# A two-helix minibinder on a fungal phosphodiesterase

The surface covered by this 66-residue minibinder was a patch of strands and loops, with hydrophobic side chains set among polar groups, on the 2',3'-cyclic-nucleotide 3'-phosphodiesterase of Sphaerobolus stellatus. All structures and binding effects described here were computed, and none was measured.

Target sequence: MGRSLWLVPAVDSPSTLALDALVSSLAQEHASPRFIPHVTLASVPDEVTPKQVHDCANSLSPVSFFFEAVCAGTTFYQSIYIAIKETPALKYTQNFVQRKLKVVKETPNFPHMSLCYGEGDRGKIIDNLKEDGKVIDVAGGGVIVAASSMIQAAELWLVDTTGSPDEWNVLLKVFLSDRRD

Starting binder: SRAEDELYEETLAKQLKTLAVLIKKEAAKGKDTPRLRLYKGIFKQSKKQLGEVEARIAESIAREAQ

In silico complex, binder last:
């Protein structure tokens, strides 16, 4: 229960469209909750204000998510996911947000992007994704998911994740700063 | 950073190679499917991004040589 701060892929990119289509089809096929592809940076205190989120976004640049592997987790909300390479830029972004918003850091949380929630047969689902060509392991490391092996996050979202995913409420969406302007 | 640009370049190059195979396979079905259009869109965007990152890396190398 509580609020989360998400890094969200660029909405109109072809890679985001393909990934969202895959996530949607998995949710439909397995009768599991629908959600927007994202990487969670932190669970944040309810006291965090829109101004604080804007200040974070103004100090941060877009970050690339490099897809390392598709994995099975053990919980409902960490079920089938893309493990994201912890690049210096992503690590900096997460640390900056957590420090700026005074988040009490629990055990280290690895960056990941969920493909499907739930408690289904995760191994079989992943096997099927590989047989269908929707997940392709790359020789030398990395994975291609929905025809992409990386995606750029362009937005920072403050989300109330109380209740089930269909009850989640996006409180604020902010574009990350483009310093090359 | 240059190191992150080099990772980006390597990743895009591998993606483009695999994507070319996926496009050929999908096109062989003889239809202009939504999947084929999406794959082509990703290919076009990735090729543009690859050119941009290669230019950044080349510029970085040129600056260090000075």
């Amino acid at each position: 229960m509580g609020r989360s701060l998400w890094l969200v892929p660029a909405v109109d990119s072809p890679s985001t469209l393909a990934l969202d289509a895959l996530v949607s089809s998995l949710a439909q096929e397995h009768a599991s909750p629908r959600f927007i592809p994202h990487v969670t940076l932190a669970s944040v205190p309810d006291e965090v204000t829109p101004k604080q989120v804007h200040d974070c976004a103004n100090s941060l640049s877009p970050v690339s998510f490099f897809f390392e592997a598709v994995c099975a987790g053990t919980t409902f909300y960490q079920s089938i996911y893309i493990a994201i390479k912890e690049t210096p830029a992503l690590k900096y972004t997460q640390n900056f947000v957590q420090r700026k918003l005074k988040v009490v850091k629990e055990t280290p949380n690895f960056p990941h992007m969920s493909l499907c929630y739930g408690e289904g047969d995760r191994g079989k689902i992943i096997d099927n994704l590989k047989e269908d060509g929707k997940v392709i392991d790359v020789a030398g490391g990395g994975v291609i998911v929905a025809a992409s092996s990386m995606i750029q996050a362009a937005e920072l979202w403050l989300v109330d994740t109380t209740g089930s995913p269909d009850e989640w409420n996006v409180l604020l969406k902010v574009f990350l700063s483009d310093r090359r302007d | 950073s240059r190191a992150e640009d080099e990772l980006y370049e390597e990743t895009l190059a591998k993606q483009l190679k695999t994507l070319a195979v996926l496009i050929k396979k999908e096109a062989a079905k003889g239809k202009d499917t939504p999947r084929l259009r999406l794959y082509k869109g990703i290919f076009k965007q990735s090729k543009k991004q690859l050119g941009e990152v290669e230019a950044r890396i080349a510029e970085s190398i040129a600056r260090e040589a000075q």

At the outset, the binder's first helix ran from the target's Phe66 and Met150 toward Ile144 and Ile136. Its second helix lay against the target's Pro14, Ser15, Ala18 and Ala147. Each candidate was made from the best design so far and compared with it.

## The middle of the second helix

As long as Ile42Arg was included, the binder was predicted to fall far short of the starting design. Ile42 had rested on the target's Pro14, Ser15 and Ala147, and with arginine no reliable pose emerged. A long, charged side chain probably suited these small, uncharged residues poorly.

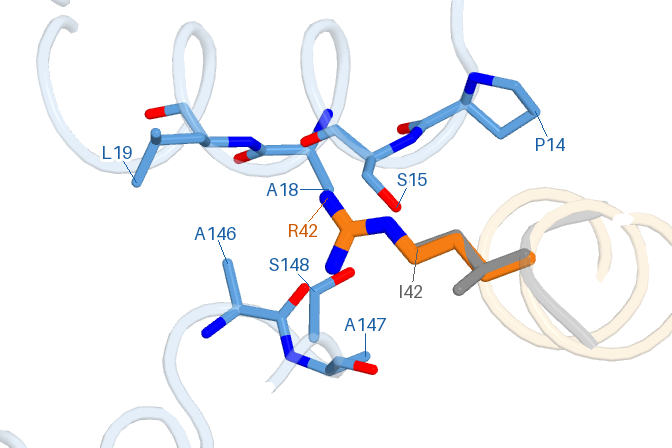
Ile42Arg overlaid on the earlier pose near target Pro14, Ser15 and Ala147, with the old side chain gray, the new one orange and target residues blue. Each close-up shows one of several predicted models, with close polar atoms joined by dashes; the text follows the consensus of the predictions, so the two can differ.

The Ile42Asp variant was expected to bind much less avidly than the starting design. It too lacked a dependable pose. Since opposite charges of different lengths fared alike, I inferred that the site favored a nonpolar residue, and Ile42 stayed.

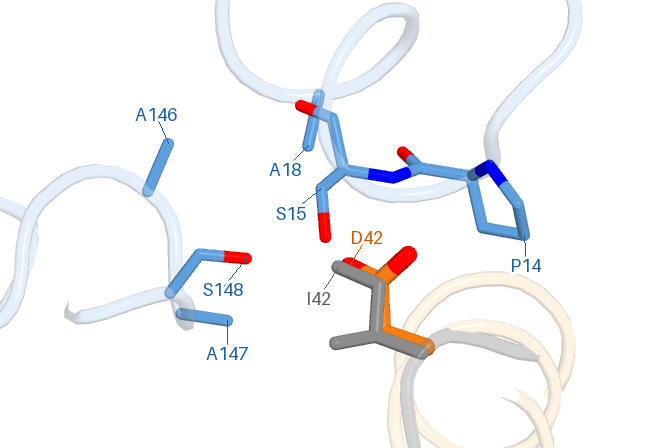
Ile42Asp overlaid on the earlier pose near target Pro14, Ser15 and Ala147.

## Along the first helix

The Glu4Leu variant was predicted to bind better. Glu4 had only grazed the target around Phe66 and Ala89, whereas leucine settled against the Phe66 ring, a natural hydrophobic partner. The pose also shifted: binder Lys14 and Thr18 gained hydrogen bonds to the backbone of target Gly140 and Ala139, respectively, while Thr11 and Gln15 lost some contacts around target Ser149. The benefit may have come partly from this reseating. This candidate became the best design so far.

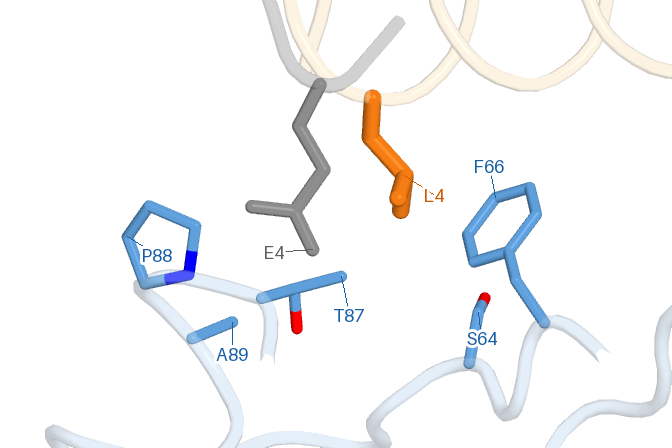
Glu4Leu beside target Ser64, Phe66 and Ala89.

With Gln15Arg engineered in, the target was expected to find the binder a much looser partner. Gln15 had touched target Ile144 and hydrogen-bonded to Ser149. Arginine kept both contacts and added others, including a bond to the Ala147 backbone, but binder Ile42 lost touch with Ile144. That loss may have contributed, though the contacts hardly explained so large a drop.

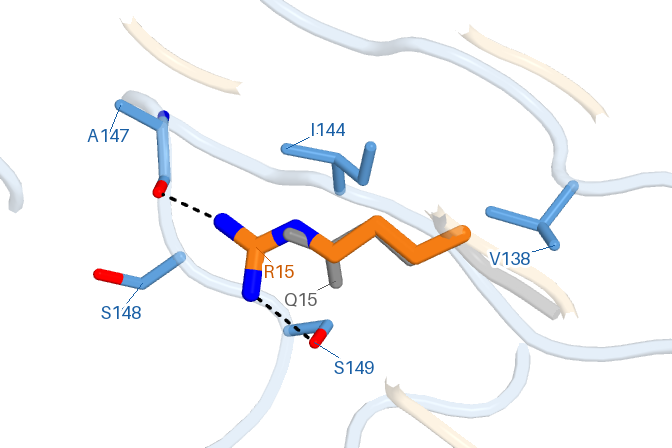
Gln15Arg among target Ile144, Ala147, Ser148 and Ser149.

Carrying Thr11Met, Thr18Trp and Leu22Met together, the binder was predicted to badly underperform the best design so far. Thr11 had lain on target Phe66, Thr18 had met Val138 and the Ala139 backbone, and Leu22 had brushed Ile136. The candidate could not be placed with confidence. Trading the hydroxyl of Thr18 for a bulky ring was a plausible cause, but no mutation was isolated.

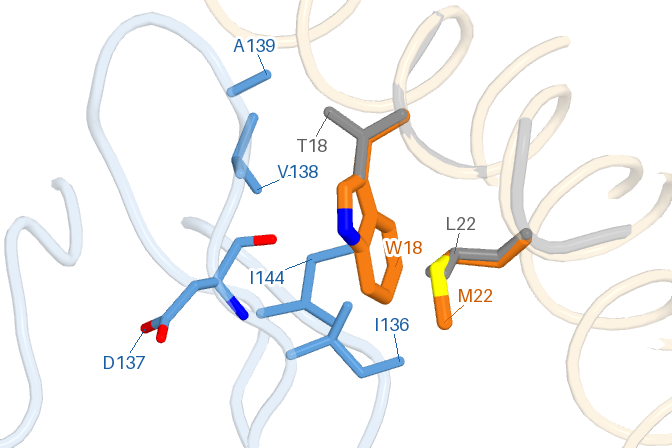
Thr18Trp and Leu22Met overlaid on the earlier pose near target Ile136, Val138 and Ala139.

The Gln15His variant was computed to bind far less avidly. Histidine preserved the contact with target Ile144 and the hydrogen bond to Ser149, and packed against that serine too, so the contacts left the result unexplained. Perhaps glutamine's size and flexibility fitted better than either a rigid ring or a long cation.

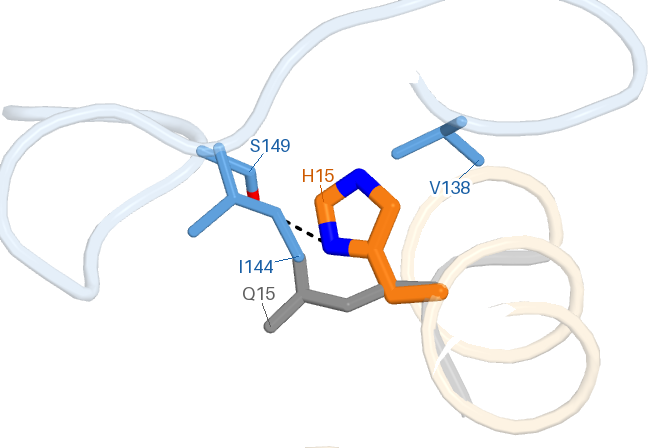
Gln15His near target Val138, Ile144 and Ser149.

The Tyr8Phe variant bound worse, by prediction. Tyr8 had sat on target Phe66 and Met150, but the binder now took a different pose, with Phe8 against Ala18, Ala146 and Ala147. No hydrogen bond had been evident for the tyrosine hydroxyl, so why removing it mattered was unclear.

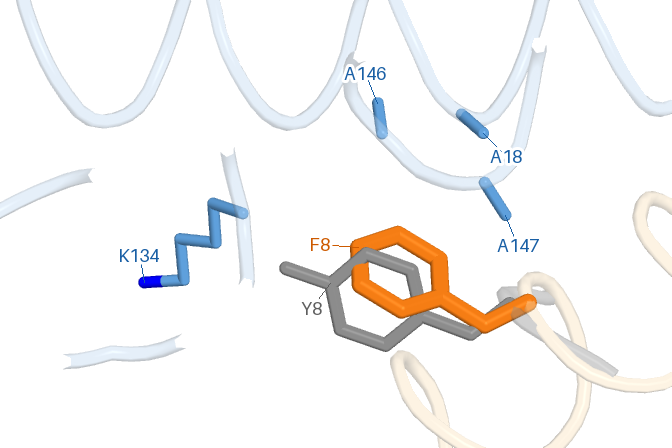
Tyr8Phe, with the old binder overlaid on the new pose, near target Ala18, Ala146 and Ala147.

## Contacts across both helices

When Leu7Arg, Leu12Thr and Arg35Gln were introduced together, the target was expected to find a far looser partner. Leu7 had packed against target Phe66 and Lys85, Arg35 had hydrogen-bonded to the Glu131 backbone, and Leu12 had made no lasting contact. No trustworthy pose remained. An arginine beside Lys85 could have been repelled, but the three effects could not be separated.

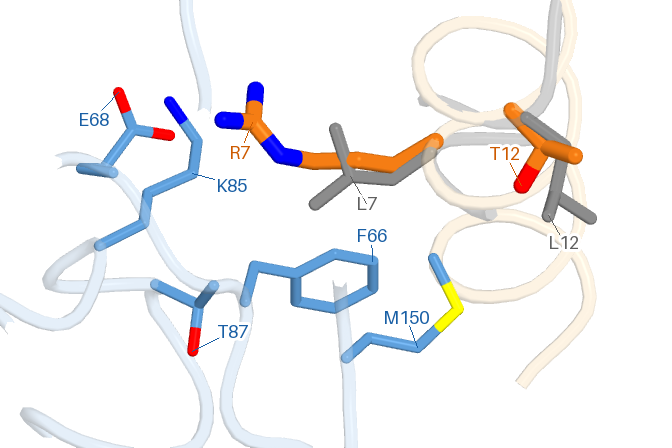
Leu7Arg and Leu12Thr overlaid on the earlier pose near target Phe66, Lys85 and Met150.

With Leu19Trp included, the binder was predicted to trail the best design so far by a wide margin. Leu19 had made an aliphatic contact with target Ile144, and the tryptophan candidate had no well-defined placement. The indole was probably too large for the space.

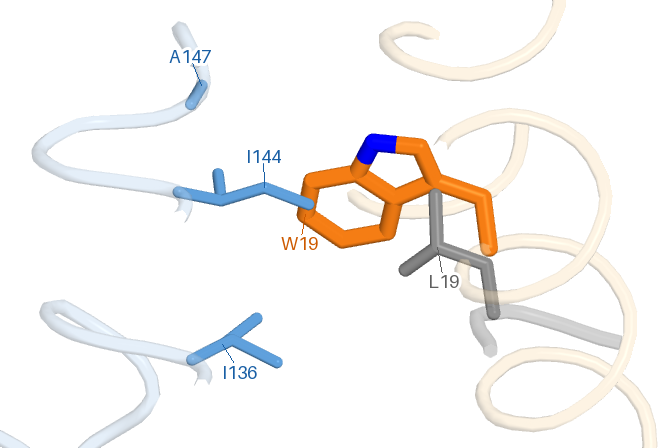
Leu19Trp near target Ile136, Ile144 and Ala147.

The Leu7Glu variant was predicted to bind less avidly. Glutamate formed a salt bridge with target Lys85 but gave up leucine's packing on that residue and Phe66. An exposed ion pair competes with water, and here it apparently did not repay the lost hydrophobic contact.

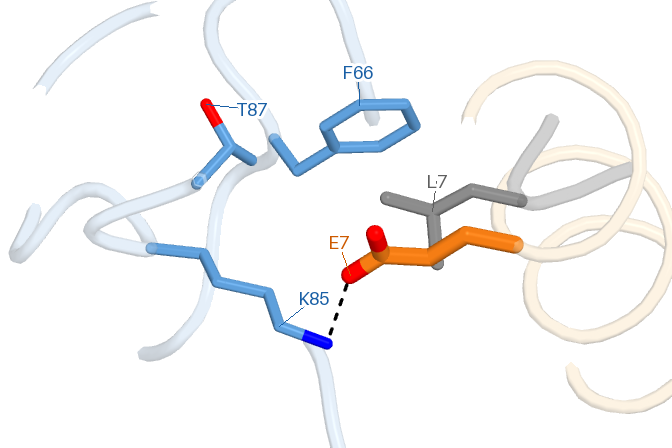
Leu7Glu beside target Phe66, Lys85 and Thr87.

The Leu19Phe variant was computed to bind much worse. As with tryptophan, leucine's contact with target Ile144 gave way to an uncertain pose. Both rings were hydrophobic, which pointed to size or shape as the constraint.

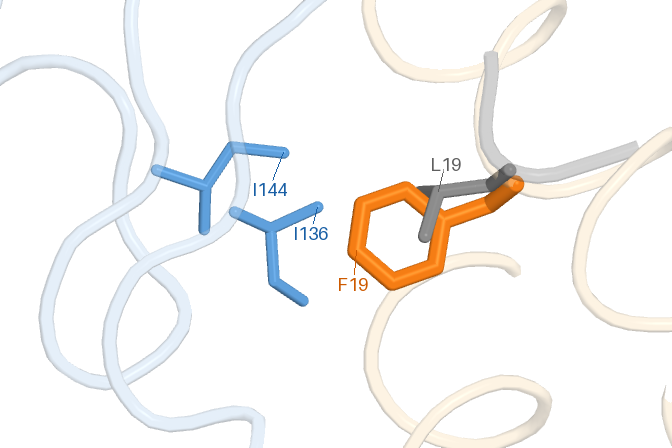
Leu19Phe near target Ile136 and Ile144.

Given Tyr8His, Lys14Val and Gln15Glu at once, the binder was expected to be a much looser partner, and its pose changed. His8 kept target Phe66 but exchanged Met150 for a hydrogen bond to Ser149. Val14 lacked lysine's bond to the Gly140 backbone, and Glu15 left Ile144 and Ser149 for target Ser13, Pro14 and Ser15. The result fitted the earlier sensitivity at position 15 without singling it out.

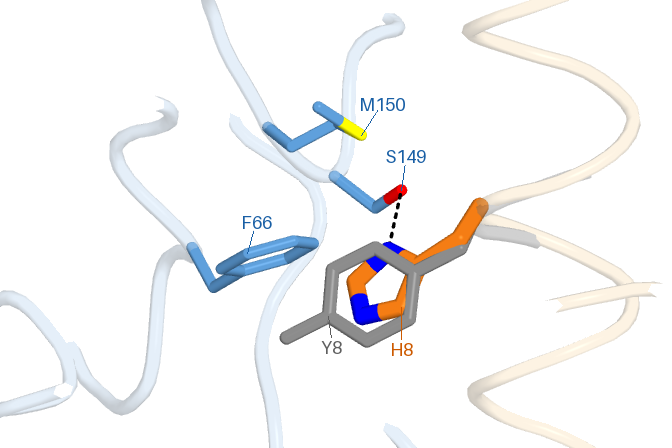
Tyr8His, with the old binder overlaid on the new pose, near target Phe66, Ser149 and Met150.

As long as it carried Tyr39Val, the binder was predicted to track the best design so far closely. Tyr39 had leaned on target Ile136, while the shorter valine made no persistent contact. That packing seemed to contribute little, and the tyrosine was retained.

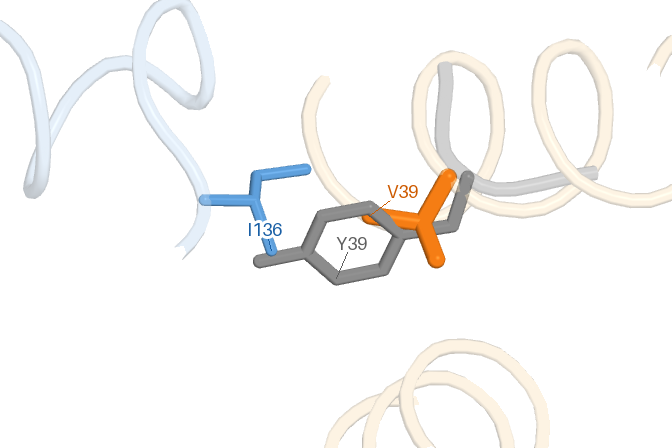
Tyr39Val near target Ile136.

## The Phe66 patch and its surroundings

The variant combining Leu4Glu, Tyr8Trp and Glu54Lys was predicted to bind more avidly. The restored Glu4 gave up leucine's contact with target Phe66, but hydrogen-bonded to the Ser64 backbone and touched Ala89. Trp8 kept Phe66 and Met150 and added packing and a hydrogen bond at Ser64, as suits a broad ring bearing a donor. Position 54 stayed clear of the target. Tryptophan was an appealing explanation, but it was never tested alone. All three mutations were carried forward.

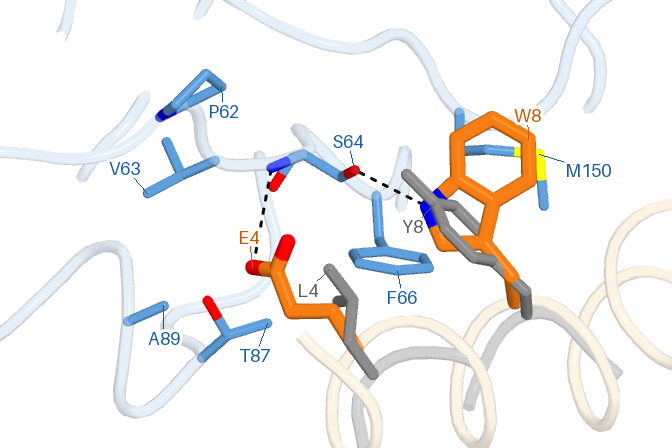
Tyr8Trp and Leu4Glu near target Ser64, Phe66, Ala89 and Met150.

The Arg2Ile variant bound about equally well, by prediction. Neither side chain made a sustained contact with the target, which probably explained the indifference. Arg2 stayed.

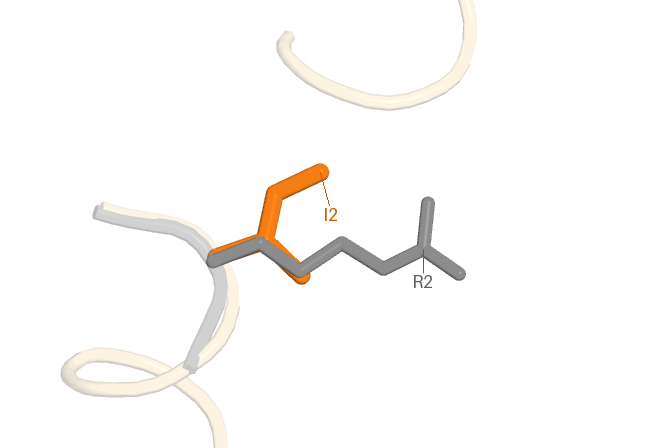
Arg2Ile, with no target residue close enough to be drawn.

With Leu12Ile, Tyr39Phe and Ile42Val engineered in, the target was expected to find the binder a looser partner. Leu12 had packed on target Met150, which isoleucine only skimmed. Phe39 still met Ile136, and Val42 still met Ile144 and Ala147. Binder Gln15 gained packing on Ser149, while Lys14 lost its bond to Gly140. Small packing losses may have accumulated, though none could be blamed individually.

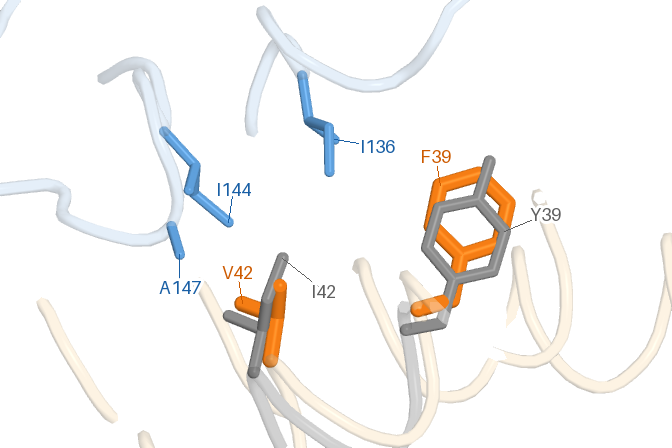
Ile42Val and Tyr39Phe near target Ile136, Ile144 and Ala147.

With Thr11Ile included, the binder was predicted to outbind the best design so far. Thr11 had been touching target Met150, whereas isoleucine packed on Phe66. Binder Glu4 also gained contact with Phe66, and Trp8 with Ser149, although the bond from Lys14 to Gly140 was lost. Replacing a hydroxyl with hydrocarbon probably filled out the nonpolar cluster around the ring, and the mutation was kept.

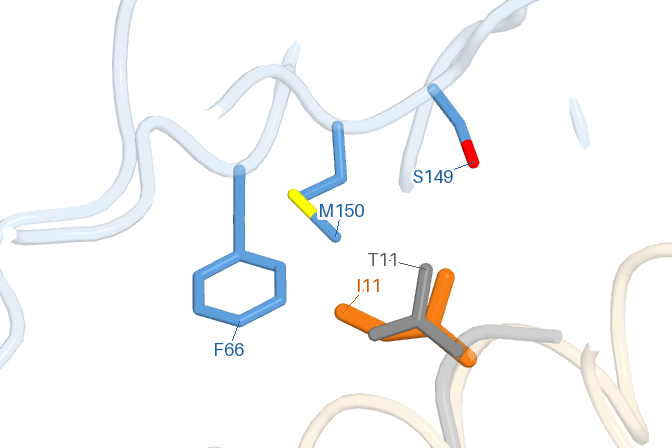
Thr11Ile beside target Phe66, Ser149 and Met150.

## The whole interface

That candidate was the best overall. It differed from the start by Tyr8Trp, Thr11Ile and Glu54Lys, and was predicted to bind far better, with a confidently modelled interface.

Final binder: SRAEDELWEEILAKQLKTLAVLIKKEAAKGKDTPRLRLYKGIFKQSKKQLGEVKARIAESIAREAQ

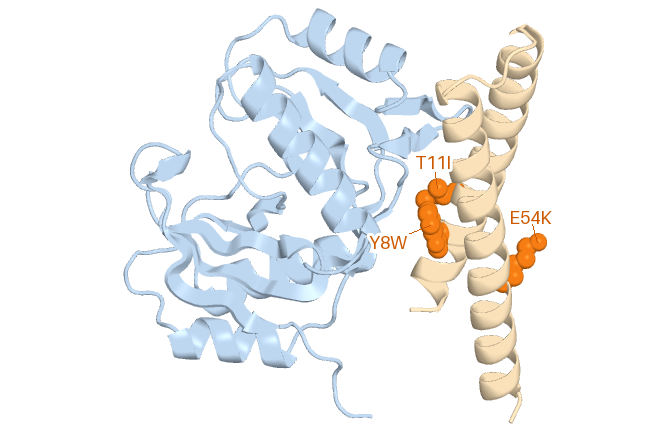
The final complex, with the target pale blue, the binder pale orange and side chains that differ from the start shown as orange spheres.

The predictions favored hydrophobic cover for target Phe66, supplied by binder Leu7, Trp8 and Ile11, with the tryptophan also reaching Ser149 and Met150. Position 4 could offer leucine for packing or, alongside Trp8, glutamate for hydrogen bonds to target Ser64. Around target Ile144 they favored medium aliphatic side chains, Leu19 and Ile42, together with a neutral Gln15 bonded to Ser149. Binder Thr18, Arg35 and Gln45 bonded to the target backbone at Ala139, Glu131 and Ala147, respectively, though their individual worth was untested. Positions 2 and 39 tolerated the changes tried singly.

The predictions argued against charge at binder position 42, aromatic rings at 19, arginine or histidine at 15, phenylalanine at 8, and trading the packing of Leu7 for a salt bridge.